The starting design was a 64-residue minibinder set against the stress response protein NhaX from Paenibacillus.

Target sequence: MFCRKALLAYDGTDGANLALDKTIELCKLNAGMQVVVLHVNQPEPVAGEAYLVPSVDLLAELDTLAKRTLEQAEIRVAPYAAFTGEIVTDGSPAGAIVSCAEHHECDLIIIGNRGLSGLQKLFLGSVSKQVVQDAPVPVLVVKQ

Starting binder sequence: MPKIIEITFDNEEEAIKKIVEILEEYEKVKKSGEKKEKVPVRLIVDEGGKKREMYIFYYKPKKQ

Backbone model:
């Protein structure tokens, strides 16, 4: 068995869906595989604001979106693997990914790597680079 | 600095099979408790001119 439990970092973007596709392909080759799907739920700063404190309404909207995002992943994953969904709202995205993988004793981390116009030559984005550096387990990076 | 190993495949299924092979080999190595270096493998899938790529980073023992 090449992997018992994988962590997938997932935000519902097209790039994340490509990573989810590969996760499912691996599950199809490995009966009994488990998948932890992590959504890092961090509010984005609003441009031009001196202080940014998310409103209660914004935090509730982000929580609702995170739950919907995990529900969409569950629909796709559950036919092929045991599914666990996690939402993390604090810490750095890379830190959250590595910590979640350690907590669940994952033996593989799967992440997307955002390709930008004119920046498609970048080897890795900042989050995926940090995850590759810090993770104690193999990391699969799926490029768009 | 480790060299990047690049492998090109005609279809995604073969690339996934290679990932499985790499992960199976890693499982053997991690049980040994030997010192490890991170090895990047770039997998390129070229299906009729449409190219996609993946990277797998894993640890294997350093030679003394």
């Amino acid at each position: 068995m090449f992997c018992r439990k994988a962590l997938l970092a997932y935000d519902g973007t097209d790039g994340a869906n490509l990573a989810l596709d590969k996760t499912i392909e691996l599950c199809k080759l490995n009966a009994g595989m488990q998948v932890v799907v992590l959504h890092v739920n961090q509010p984005e700063p609003v441009a031009g604001e001196a202080y940014l404190v998310p409103s209660v309404d914004l935090l509730a909207e982000l929580d609702t979106l995170a739950k919907r995002t995990l529900e969409q992943a569950e629909i796709r994953v559950a036919p092929y693997a045991a599914f666990t969904g996690e939402i993390v709202t604090d810490g750095s995205p890379a830190g959250a990914i590595v910590s979640c993988a350690e907590h669940h004793e994952c033996d593989l981390i799967i992440i997307g790597n955002r390709g930008l116009s004119g920046l498609q030559k970048l080897f890795l984005g900042s989050v995926s680079k940090q995850v590759v550096q810090d993770a104690p387990v193999p990391v699969l990076v799926v490029k768009q | 600095m480790p060299k990047i190993i690049e492998i090109t495949f005609d279809n995604e299924e073969e690339a996934i099979k290679k990932i499985v092979e790499i992960l199976e080999e890693y499982e053997k190595v991690k049980k040994s408790g030997e010192k490890k270096e991170k090895v990047p493998v770039r997998l390129i899938v070229d299906e009729g001119g449409k190219k996609r790529e993946m990277y797998i980073f894993y640890y294997k023992p350093k030679k003394q």

The binder's first helix lay across target F2, K22, E25, L108, P138 and L140. Its third strand paired with the target's backbone at V139, V141 and K143, while binder loop residues K38 and Y59 hydrogen-bonded to the backbone of target V132 and A135, respectively. All structures and binding effects here were computed rather than measured, so they may be mistaken.

## Position 29

V29Y, in the binder's first helix, was a predicted gain and became the incumbent, the best design so far. Neither side chain touched the target steadily. Binder K30 gained a salt bridge to target D107, and binder Y59 settled against target V137, so the benefit may have been indirect.

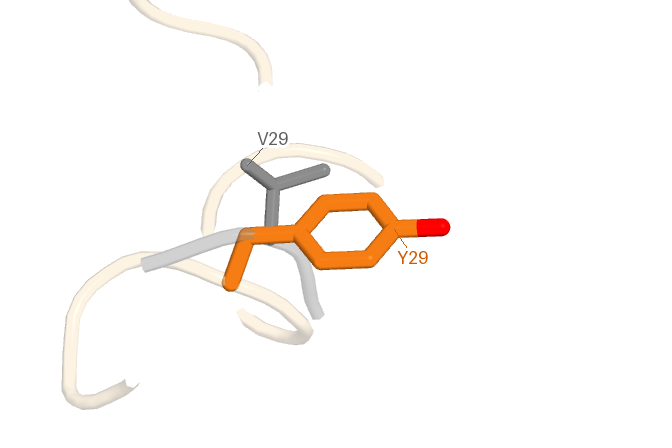
V29Y, with no target residue near enough to draw; close-ups show old side chains in gray, new ones in orange and target residues in blue. These views use one predicted model apiece and draw its polar contacts as dashes; only those that persist from model to model count as bonds in the text.

## Positions 56 and 58

I56L/Y58F was predicted to be neutral, leaving the incumbent in place. On the binder's third strand, L56 rested on target L140, which isoleucine had only grazed. F58 still covered target P138, suggesting that contact needed no hydroxyl.

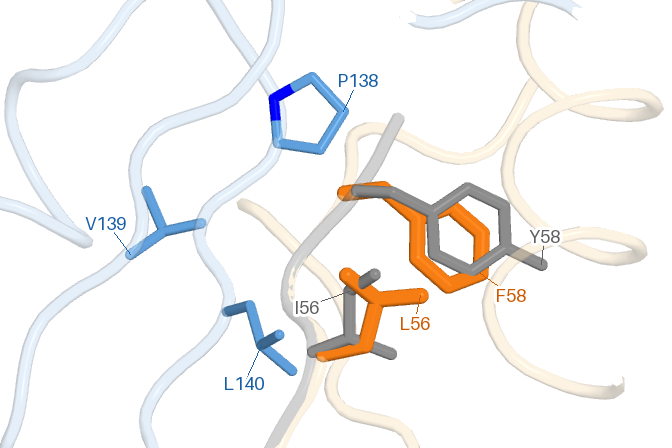
I56L/Y58F beside target P138, V139 and L140.

## Position 27

E27Y was expected neither to help nor to hurt, and was not kept. The tyrosine removed a like-charge pairing with target D107, hydrogen-bonded to its backbone and reached target P138. Binder K30 lost its salt bridge and Y59 its hydrogen bond, perhaps offsetting those additions.

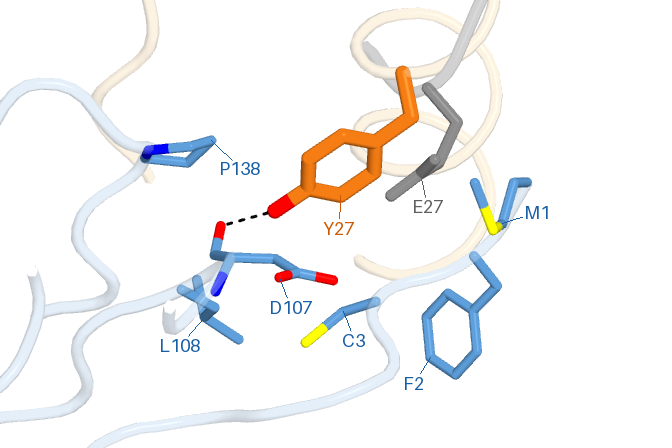
E27Y near target F2, D107, L108 and P138.

## Positions 26, 38, 53 and 56

Y26R/K38F/E53R/I56N was a large predicted loss. Binder F38 could not reproduce lysine's hydrogen bonds to the backbone of target V132 and Q133. Binder R53 gave up a salt bridge with target K143 and brought positive charge near target K22. The pose shifted, with N56 taking up strand pairing at target V141, and no single substitution could be blamed.

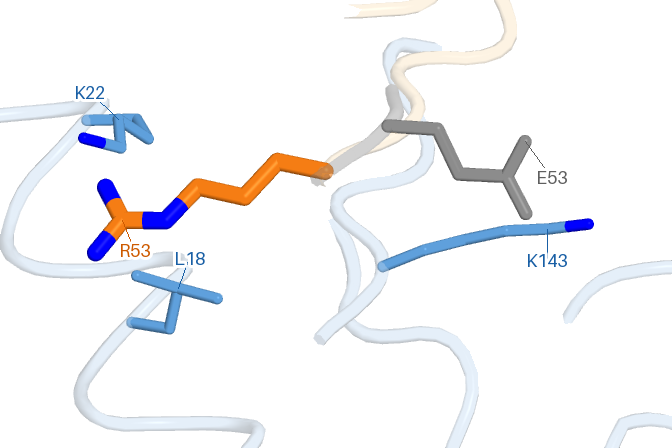
E53R among target L18, K22 and K143.

## Positions 26 and 57

By the model, Y26S/F57T was less likely to bind. Binder S26 scarcely reached target P138, and T57 kept its backbone pairing but lost the packing against target V141. Trading aromatic rings for small polar groups probably left these hydrophobic surfaces poorly covered.

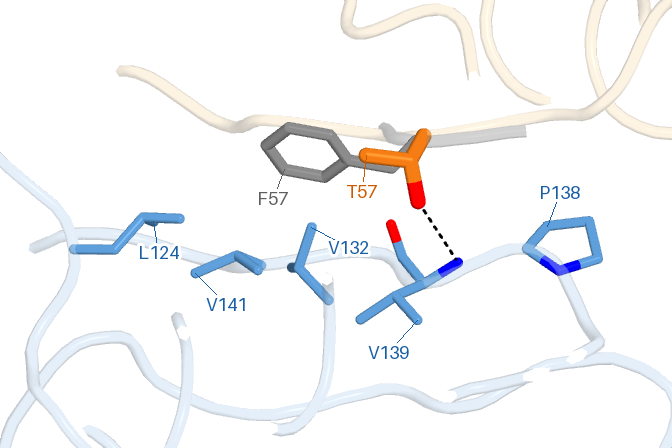
F57T with target L124, V132, V139 and V141.

## Positions 30, 53, 57 and 59

K30I/E53Y/F57L/Y59W was predicted to be strongly deleterious. The binder's salt bridges to target D107 and K143 disappeared, L57 fell short of target V141, and W59 only brushed target A135. The damage could have come from any of these changes.

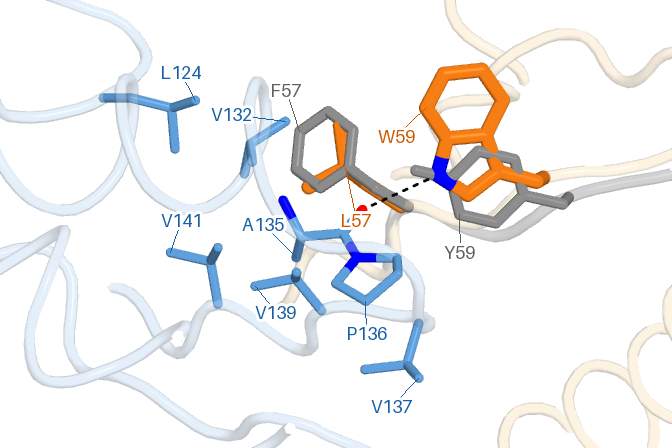
F57L and Y59W near target V132, A135, V137 and V141.

## Positions 30 and 59

K30Q/Y59F made no appreciable predicted difference and was set aside. Binder Q30 lost the salt bridge to target D107, while F59 traded a hydrogen bond to target A135 for packing on P136 alongside V137. Neither polar contact appeared essential.

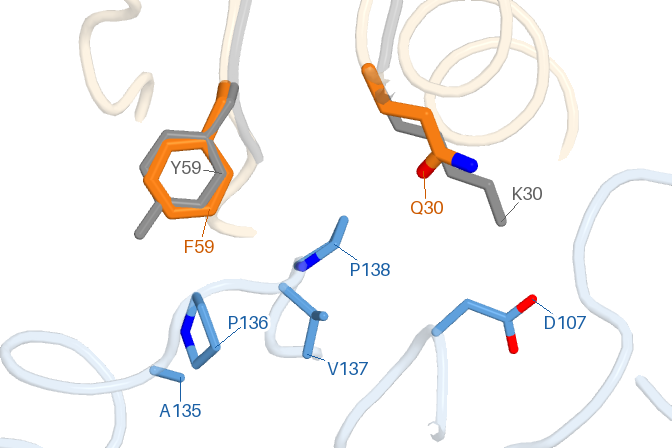
K30Q/Y59F beside target D107, A135, P136 and V137.

## Positions 23, 26, 27 and 38

L23P/Y26K/E27S/K38A was expected to hurt badly. Binder L23 had nestled among target F2, L108 and P138, whereas proline, which tends to disrupt helices, made no lasting contact. Binder K26 also left target P138, A38 lost the lysine's hydrogen bonds, and the pose moved.

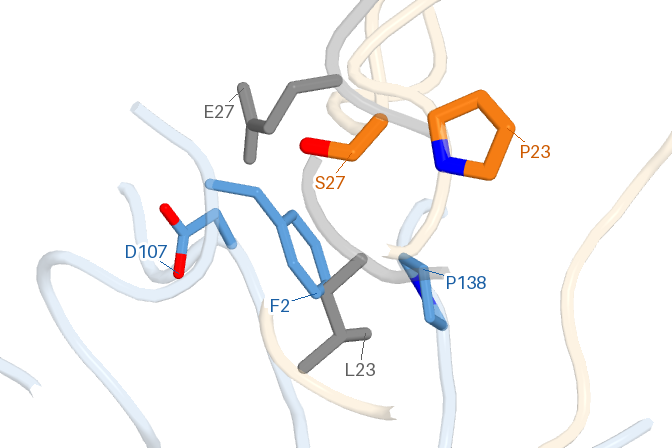
L23P and E27S near target F2, D107 and P138, with the old binder laid onto the new pose.

## Positions 19 and 26

A large predicted loss followed I19T/Y26M. Binder I19 had leaned on target L140, but the smaller, polar threonine only grazed target L26. Binder M26 still touched target P138, though a flexible chain may cover proline less well than a flat ring does. Either helix substitution could have been responsible.

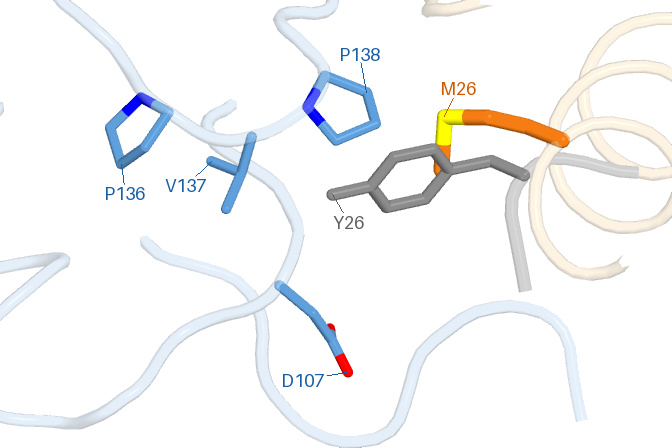
Y26M beside target D107, P136, V137 and P138.

## Positions 58 and 59

Y58I/Y59W was predicted to be beneficial, and joined V29Y in the incumbent. Binder I58, a residue well suited to strands, kept the contact with target P138. W59 gave up the hydrogen bond to target A135 and spread across P136 and V137, plausibly burying more nonpolar surface. Y59W had also appeared in a heavily losing variant, so its value may depend on its neighbors.

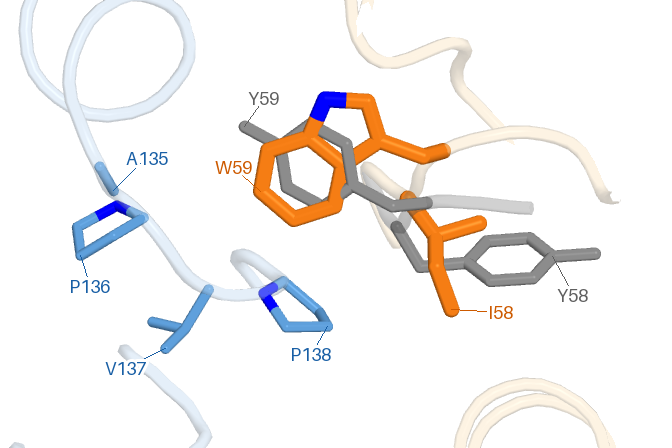
Y58I/Y59W against target A135, P136, V137 and P138.

## Positions 38, 57, 58 and 59

K38Q/F57S/I58N/W59F was expected to hurt. Binder S57 hydrogen-bonded to the backbone of target V139 but abandoned phenylalanine's packing on target F123, L124, V132 and V141. Binder Q38 and N58 made no stable contact, and F59 moved onto target P138. The new hydrogen bond apparently could not repay these losses.

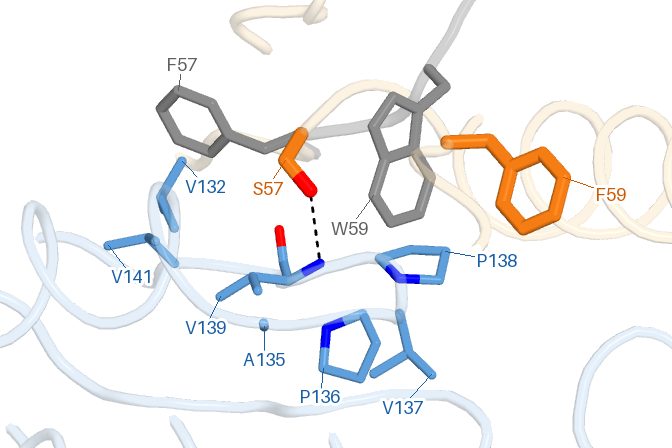
F57S and W59F near target V132, P136, P138, V139 and V141.

## Positions 24 and 38

The model rated E24D/K38Q less likely to bind. The shorter binder D24 no longer reached target F2, and binder V20 and L23 lost that contact too. Q38 dropped the hydrogen bonds to the backbone of target V132 and A135, where lysine's long, charged side chain may be better suited.

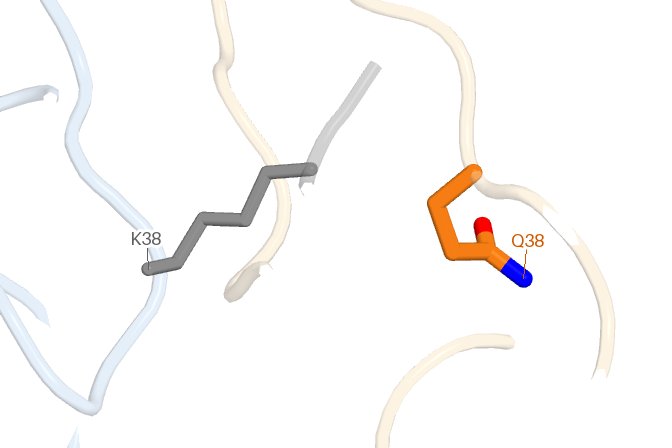
K38Q, with the old binder laid onto the new pose and no target residue close enough to show.

## Positions 17 and 23

K17P/L23K was a severe predicted loss. The model could not place this binder with confidence, so there were no new contacts to interpret. Proline may have broken the helix, and a charged lysine would be a poor match for target F2, L108 and P138.

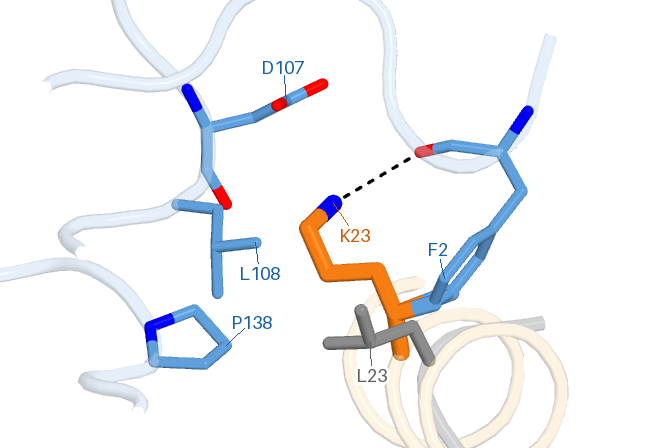
L23K with target F2, D107, L108 and P138.

## Position 20

V20A came out neutral in the prediction, and the incumbent stayed. Alanine still touched target F2, while binder I16 and I19 picked up target L26 and L140, respectively. Valine's extra bulk seemed unnecessary.

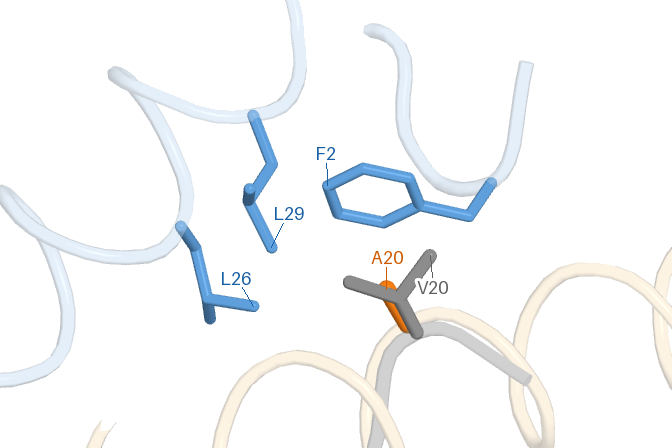
V20A near target F2, L26 and L29.

## Position 57

F57Y brought no clear predicted gain or loss and was not adopted. Tyrosine kept the backbone pairing with target V139 and the packing on V132 and V141, but let go of F123 and L124. Those outer contacts therefore looked dispensable.

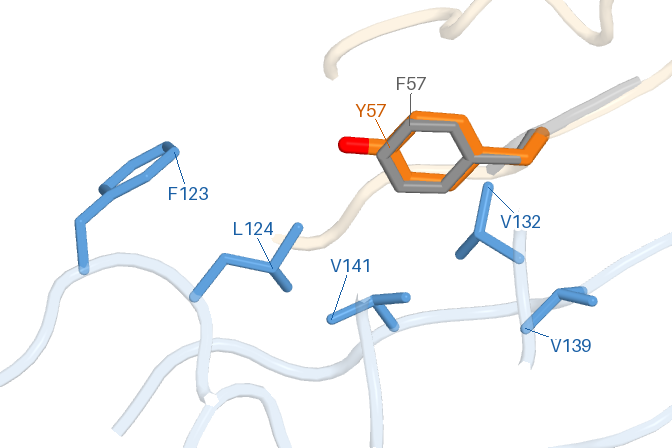
F57Y among target F123, L124, V132, V139 and V141.

## Positions 17, 20, 56 and 57

K17E/V20A/I56L/F57Y was more likely to bind, by the model, and became the incumbent. Binder E17 rested on target L29, which lysine had hardly reached, and L56 stayed on target L140. A20 and Y57 made the same contacts as when each was neutral alone. K17E or the combination may explain the gain, but no variant separated them.

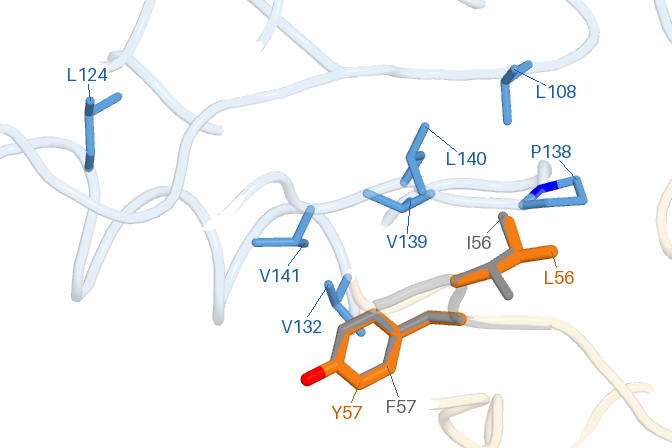
I56L and F57Y beside target V132, V139, L140 and V141.

## Positions 12, 20, 24 and 53

E12R/A20Y/E24Q/E53A was predicted to be deleterious and was dropped. Binder R12 switched its salt bridge from target K22 to E25, and Y20 left target F2 for L26, N30 and M33. Binder Q24 stayed on target F2, but A53 lost the salt bridge to target K143. Losing the acidic partners of both target lysines may have outweighed the new packing.

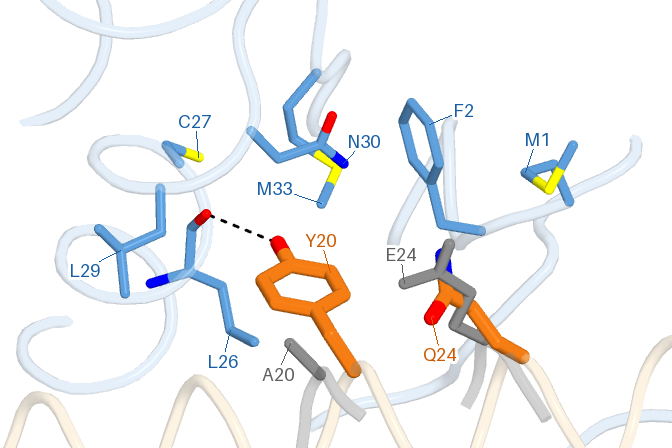
A20Y and E24Q near target F2, L26, N30 and M33.

## What NhaX wants from a binder

The best design carried K17E/V20A/V29Y/I56L/F57Y/Y58I/Y59W. It had a confidently modelled interface and a large predicted gain over the start.

Final binder sequence: MPKIIEITFDNEEEAIEKIAEILEEYEKYKKSGEKKEKVPVRLIVDEGGKKREMYLYIWKPKKQ

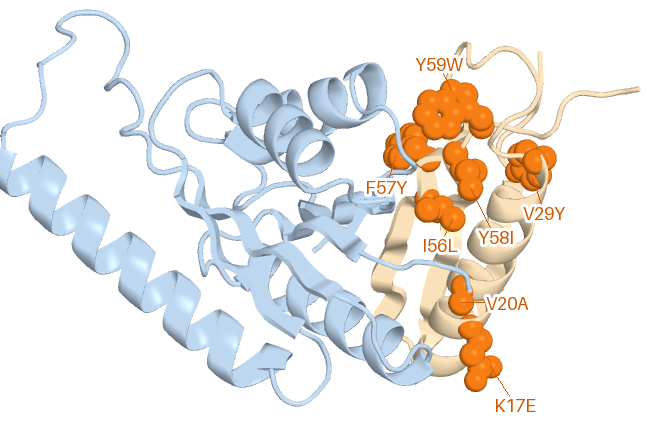
The final complex, with the target in pale blue, the binder in pale orange and side chains that differ from the start as orange spheres.

The predictions favored a binder strand paired with target V139, V141 and K143, backed by hydrophobic side chains. That meant an aromatic ring at binder position 57 over target V132 and V141, leucine or isoleucine at 56 by target L140, and isoleucine at 58 with tryptophan at 59 along target P136 to P138.

On the binder's helix, they favored I19 against target L140, L23 among target F2, L108 and P138, and Y26 on target P138. Alanine sufficed at 20, and tyrosine at 29 was expected to help without a direct contact. Around this core, the better designs kept binder E12 and E53 opposite target K22 and K143, and binder K38 on the backbone near target V132.

The changes to avoid, by the model, were prolines in the helix, small polar residues or charges in the hydrophobic core, and removal of those charged partners at the rim. Most of these warnings came from combined substitutions, so the overall pattern is firmer than the verdict on any one residue.